The target was corrinoid adenosyltransferase from Spirochaetota.

Target sequence: MSIITKTGDEGSTGLWSGERIGKDSPRVEAYGTIDELSSALGIARHLCIQDNVLCAIEYIQRLLFRVGGELASLGMPFDHPINEDDEKTIEEKTKELEIRIPIRSFVVPGMTGGSAALDLARTIARRAERRVVALSRIEHVSPVLMRALNRLSDYIYMLAREEEAAQGKLTFI

Starting binder sequence: DDEEIEYYFFNKFQVILDRFESDPEIREEIEEAYEEVIEYIEENEDDEDLEELIAFLRFIAKNLAFILELLDQ

In silico complex, binder last:
């Protein structure tokens, strides 16, 4: 840990809590967890076999470049912000899956290798959302980005179910 | 300074995001940006005063590597 004094006096590096946050700062945690999510989806991409699921994973990974960039850009211009069309697209794609795959009870997670990876990615997406909420308490974070990220975990959940259902593996408790 | 380095690499990343799906020559630029950011990380990663900057640069490097992987598909 740093030796930063809490006095904030002259010549000192000042109060550290906001100026010398290393790898565990809220900003670093937020875009670091987005990186982790993209990596988890990379694993899922190698394990899933349904074409529409694979296309969706790639769409999400491309979206995550922009999510991560926007989170990392705090105070710098960024030309690729998450917008309302992105949020709408995620919501519409999720609803399309919900109509095809009615979830009528608790689902047994991970009945295929691909769906197991997607279920893990969903838990990471939910953690990423919590990191972004924590960041939003000290920095401005776009409400559109936060809503899109919130919807993304539901989309990943339904992609896991699509992967299972198309293979006859979707299992309810 | 740290802000200038962040700005430099972030702007390279933005240019790549804007172009990577439409510019057939972008791969070389991505590879050059990746090598440059990795070199900076390697030269500075042991400096505890730069921990947040290095974390940011590792994020940039990982995303450039992912873009290169997508282009290989």
């Amino acid at each position: 840990m740093s030796i930063i004094t809490k006095t904030g006096d002259e010549g000192s590096t000042g109060l550290w809590s906001g100026e010398r946050i290393g790898k565990d700062s809220p900003r670093v945690e937020a875009y670091g967890t987005i990186d982790e999510l993209s990596s988890a989806l990379g694993i899922a991409r190698h394990l899933c076999i349904q074409d529409n699921v694979l296309c969706a994973i790639e769409y999400i990974q491309r979206l995550l470049f922009r999510v991560g960039g926007e989170l990392a850009s705090l105070g710098m211009p960024f030309d690729h912000p998450i917008n309302e069309d992105d949020e709408k697209t995620i919501e519409e794609k999720t609803k399309e899956l919900e109509i095809r795959i009615p979830i009528r009870s608790f689902v047994v997670p991970g009945m295929t290798g691909g769906s197991a990876a997607l279920d893990l990615a969903r838990t990471i997406a939910r953690r990423a959302e919590r990191r972004v909420v924590a960041l939003s308490r000290i920095e401005h974070v776009s409400p559109v980005l936060m809503r899109a990220l919130n919807r993304l975990s539901d989309y990943i959940y339904m992609l896991a179910r699509e992967e299972e259902a198309a293979q006859g593996k979707l299992t309810f408790i | 300074d740290d802000e200038e380095i962040e700005y430099y690499f972030f702007n390279k990343f933005q240019v790549i995001l804007d172009r990577f799906e439409s510019d057939p020559e972008i791969r070389e630029e991505i590879e050059e940006a990746y090598e440059e950011v990795i070199e900076y990380i390697e030269e500075n990663e042991d400096d505890e005063d730069l921990e947040e900057l290095i974390a940011f640069l590792r994020f940039i490097a990982k995303n450039l590597a992912f873009i290169l992987e997508l282009l290989d598909q």

Every structure and binding outcome described here was computed, not measured by experiment.

The mutation E6M, in binder helix 1, seemed not to matter for predicted binding. The glutamate had formed a salt bridge with target R27, whereas methionine lay against target L74. A nonpolar contact may have made up for the lost charge pair. The starting design remained the parent, meaning the best design so far and the basis for the next variant.

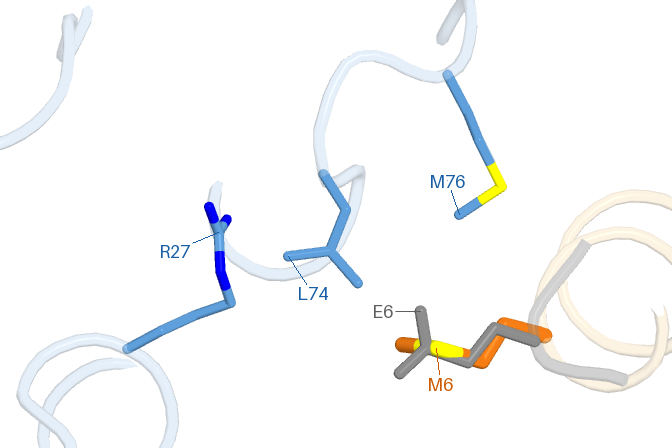
E6M with target R27, L74 and M76, showing the old side chain in gray, the new one in orange and target residues in blue. Throughout, dashed lines are the polar contacts of just the one model drawn; a bond that most other predictions lack is treated as absent in the text.

The binder with F10S was expected to bind far less avidly than the parent. In helix 1, the phenylalanine had covered target G69, S73, M76 and F78. With serine, the binder could not be placed reliably on the target. A small hydroxyl side chain probably could not replace the broad nonpolar face of the ring, and F10 stayed.

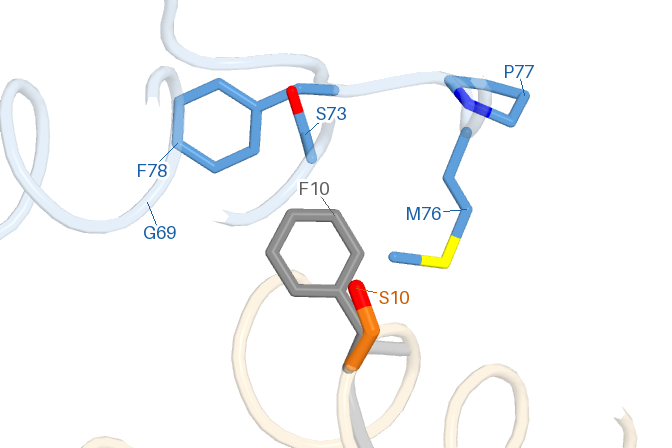
F10S overlaid on the parent's pose, with target G69, S73, M76, P77 and F78.

The L70M variant was predicted to bind more tightly than the parent. Leucine, in helix 3, had rested against target R62 and F65. Methionine kept both neighbors and also reached target E58, although binder E52 lost its contact with target V28. The longer, unbranched side chain may have followed this surface more easily. L70M was carried forward.

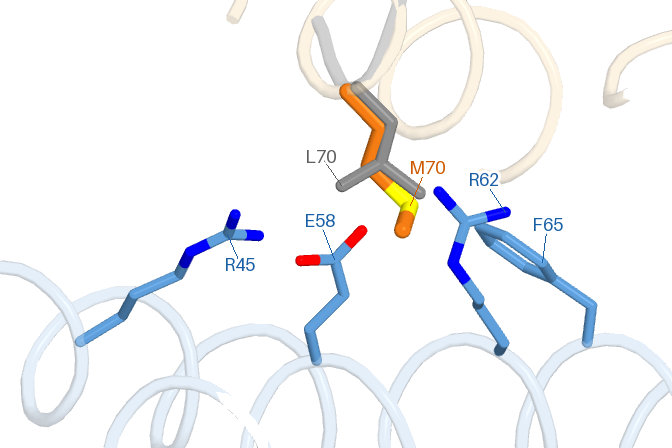
L70M with target R45, E58, R62 and F65.

Benchmarked against the parent, Q14N/K62R ranked higher for predicted binding. In helix 1, Q14 had hydrogen-bonded to the backbone of target P77 and D79 and touched target F78. The shorter asparagine gave up the bond to P77 but kept the others, settled against D79, and added a further hydrogen bond to D79 and a backbone hydrogen bond with target H80.

In helix 3, K62 had simply leaned on target D35, whereas arginine formed a salt bridge with it. Both mutations plausibly improved polar pairing, but because they came together, neither could be given the credit. Both passed into the new parent.

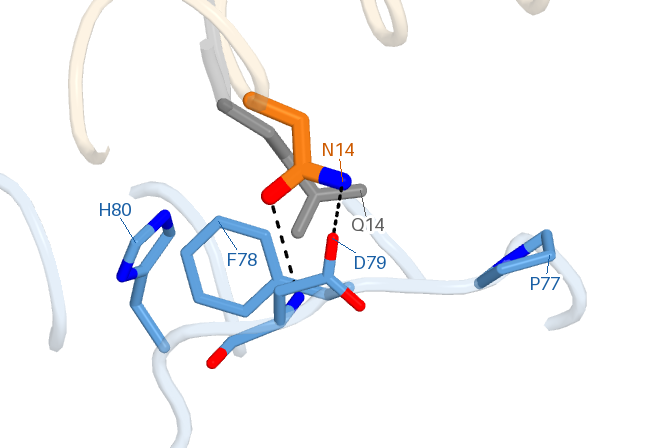
Q14N with target P77, F78, D79 and H80.

F10T seemed to hurt predicted binding severely. The parent's ring had spanned target G69, A72, S73, M76 and F78, while threonine only grazed S73, M76 and P77. The binder shifted and picked up contacts elsewhere, but its N14 lost a hydrogen bond to target D79 and its F56 left target M76. As with serine, a small polar residue apparently could not fill the space, and the parent was kept.

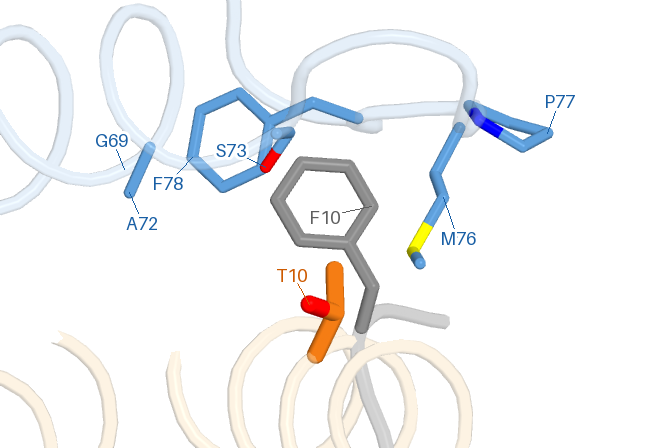
F10T with target G69, A72, S73, M76, P77 and F78.

With N14Y, the binder was expected to hold the target much less avidly than the parent did. Asparagine had fitted closely along the target loop from F78 to H80, secured by hydrogen bonds. The tyrosine variant gave no trustworthy model of the complex. A site that accepted the amides of glutamine and asparagine may have been unable to accommodate a bulky, rigid ring. N14 was retained.

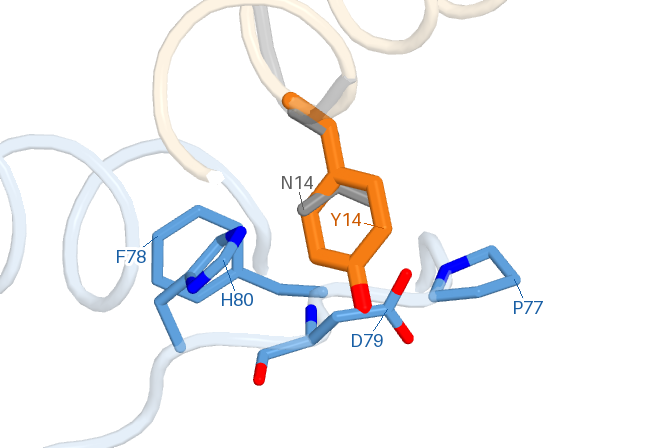
N14Y overlaid on the parent's pose, with target P77, F78, D79 and H80.

The I67L variant was predicted to bind far less tightly than the parent. Both isomers touched target F65 from helix 3, but with leucine present, binder F20 lost its own contact with that ring. Moving the branch point of the side chain may have disturbed the fit around F65, though the contacts hardly explained so large a drop. Isoleucine stayed.

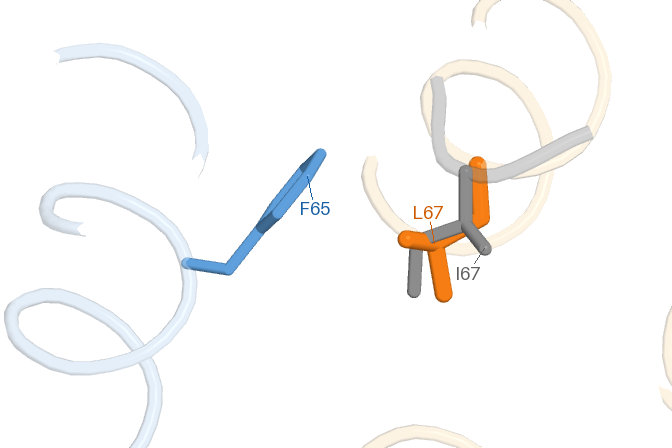
I67L with target F65.

Compared with the parent, E51K ranked about equally for computed binding. The helix 3 glutamate had lain against target K23 and formed a salt bridge with it. Lysine found no lasting partner, while binder F56 gained a contact with target Y31. Either the salt bridge contributed little, as is common for charge pairs exposed to water, or the new contact may have offset its loss. The mutation was not adopted.

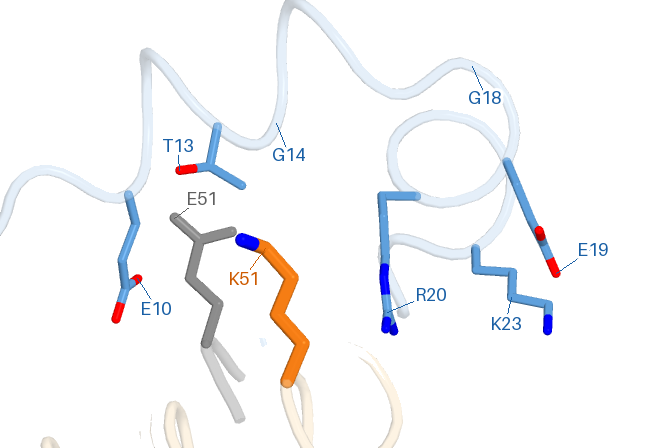
E51K with target residues including E19, R20 and K23.

L17A seemed to do great harm to predicted binding. From helix 1, leucine had reached target F65, F78 and H80, linking a target helix with the neighboring loop. With alanine, the position of the binder became uncertain. A methyl group was probably too short to fill the space among those rings, and the parent kept L17.

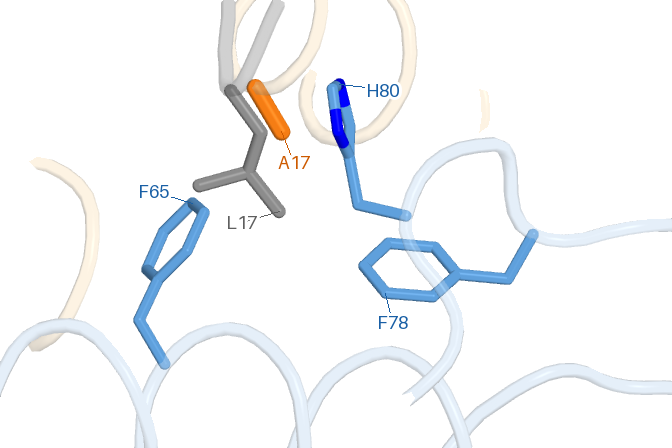
L17A with target F65, F78 and H80.

The binder carrying F66R was expected to bind more avidly than the parent. In the parent, this helix 3 phenylalanine had touched target F65. Arginine preserved that contact, lay along target D35 and S38, formed a salt bridge with D35, and hydrogen-bonded to the D35 backbone and to target S39. It probably suited this mixed surface because its hydrocarbon stem could meet the ring while its charged tip engaged the oxygen atoms. F66R joined the parent.

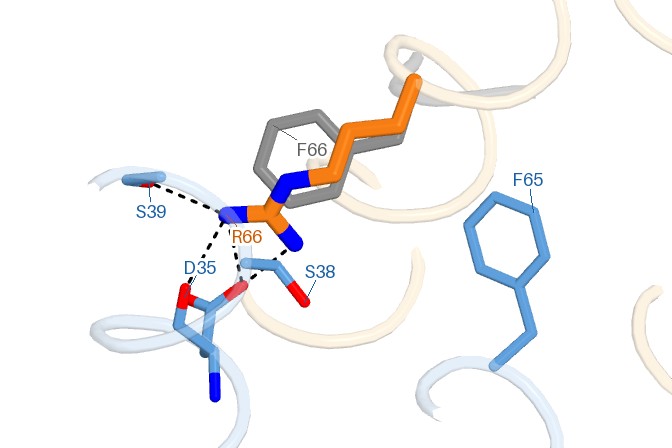
F66R with target D35, S38, S39 and F65.

The E21I variant was predicted to bind much less tightly than the parent. The glutamate, in the loop after binder helix 1, had rested on target R62 and paired with its positive charge. No dependable binding arrangement emerged for isoleucine. Losing the salt bridge was a likely cause, although a beta-branched residue might also have strained the loop. E21 remained.

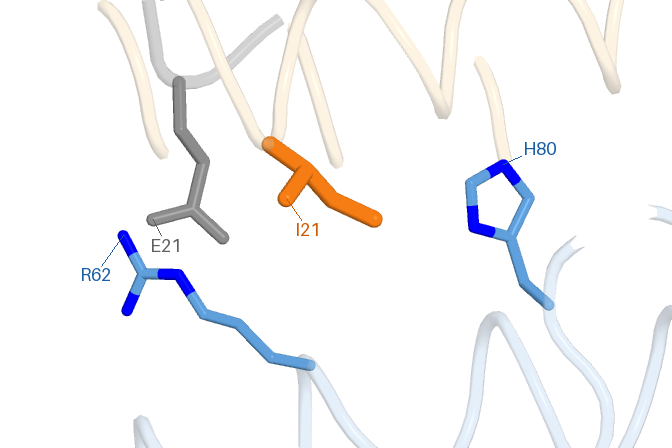
E21I overlaid on the parent's pose, with target R62 and H80.

Set against the parent, I67R ranked far lower for predicted binding. Isoleucine had supplied a nonpolar contact with target F65, and the arginine variant could not be positioned with any certainty. Placing a charge there may have been costly. Since uncharged leucine had also fared badly, however, the broader inference was that the site depended on the shape of isoleucine. The parent was unchanged.

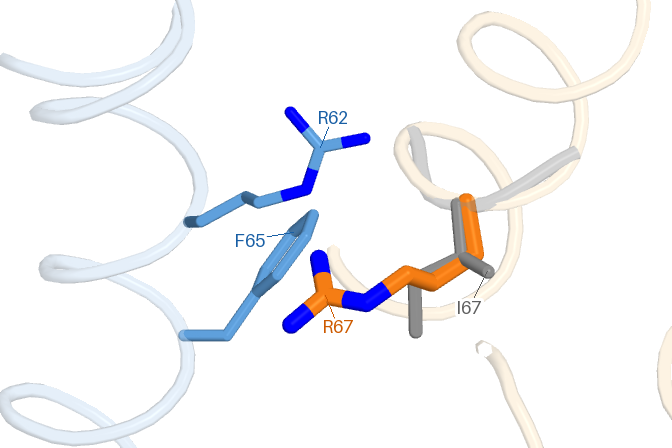
I67R overlaid on the parent's pose, with target R62 and F65.

N63Q, in helix 3, seemed to help predicted binding. The asparagine had hydrogen-bonded to target D35 in the starting design, but in the current parent it only touched target F65. Glutamine exchanged that contact for a hydrogen bond to D35, while binder R66 stopped pressing against D35 but kept its salt bridge. The extra methylene may have let the amide reach the carboxylate alongside the binder's arginines. N63Q was carried forward.

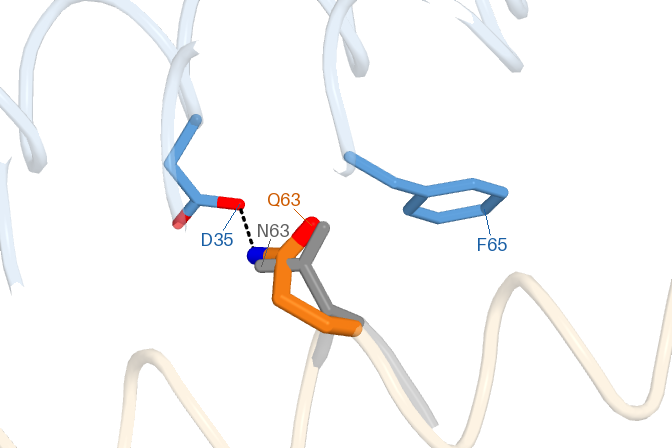
N63Q with target D35 and F65.

The binder with F20W was expected to bind about as avidly as the parent. Phenylalanine, at the end of helix 1, had met target F65, and tryptophan touched both F65 and target R62. There appeared to be room for the larger ring, but the added contact brought no clear benefit, so F20 stayed.

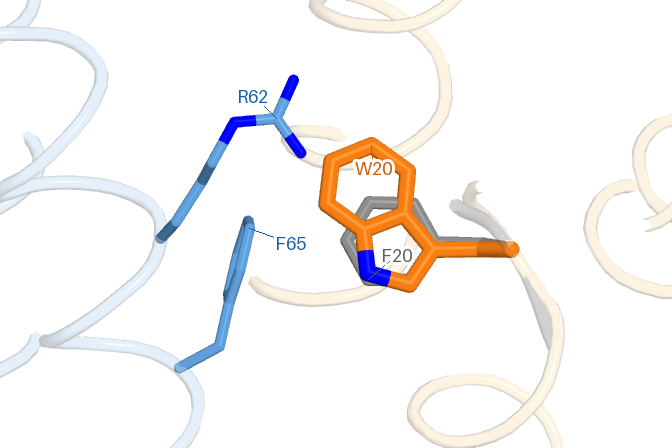
F20W with target R62 and F65.

The variant with R62L in binder helix 3 was predicted to bind less tightly than the parent. Leucine still touched target D35 but could not form the arginine's salt bridge, and renewed close contact between binder R66 and D35 did not make up the difference. This suggested that the charge pairing mattered beyond simple contact. The binder kept R62.

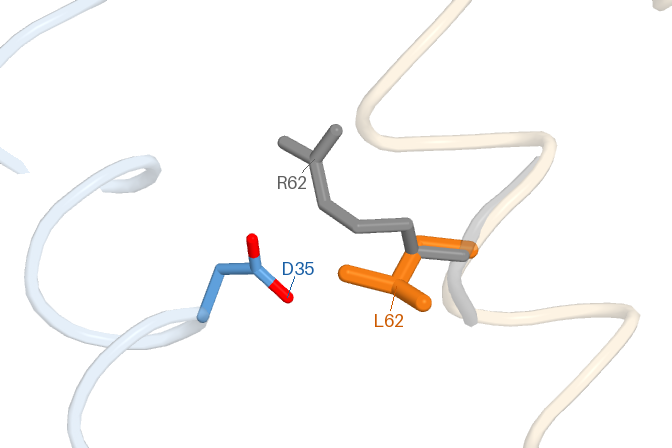
Binder mutation R62L with target D35.

Relative to the parent, F59W ranked lower for computed binding. The helix 3 phenylalanine had nestled among target Y31, D35, G68 and A72. Tryptophan kept these neighbors and added target G69, and binder R66 gained a hydrogen bond to target S38. The contacts therefore did not explain the decline, though the larger ring may have fitted less comfortably. F59 was retained.

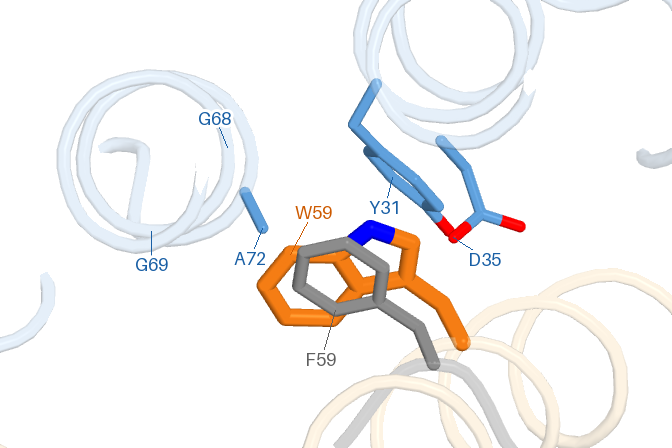
F59W with target Y31, D35, G68, G69 and A72.

The best design overall carried Q14N/K62R/N63Q/F66R/L70M. It ranked far above the starting design for predicted binding, and its interface was modelled with confidence.

Final binder sequence: DDEEIEYYFFNKFNVILDRFESDPEIREEIEEAYEEVIEYIEENEDDEDLEELIAFLRFIARQLARILEMLDQ

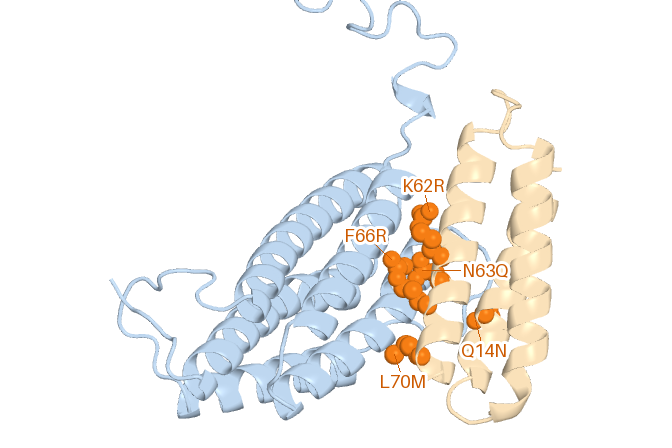
The final complex, with the target in pale blue, the binder in pale orange and the side chains that differ from the start as orange spheres.

Taken together, the predictions favored a binder that brought closely fitted nonpolar side chains to the target from helices 1 and 3. Binder position 10 called for a large ring over the target surface from G69 to F78, and position 59 preferred phenylalanine to tryptophan beside target Y31. Around target F65, the favored binder residues were leucine at 17, isoleucine at 67 and methionine at 70, with either phenylalanine or tryptophan at 20.

The predictions also favored specific polar partners. These were arginines at binder positions 62 and 66 and glutamine at 63 around target D35, an amide at binder position 14 against the target loop containing D79, and glutamate at binder position 21 opposite target R62. Binder positions 6 and 51 tolerated the substitutions tried. The changes to avoid in the binder, on this computed evidence, were shrinking 10 or 17, putting a bulky ring at 14 or a larger one at 59, reshaping 67, and replacing the charge at 21 or 62 with a nonpolar side chain.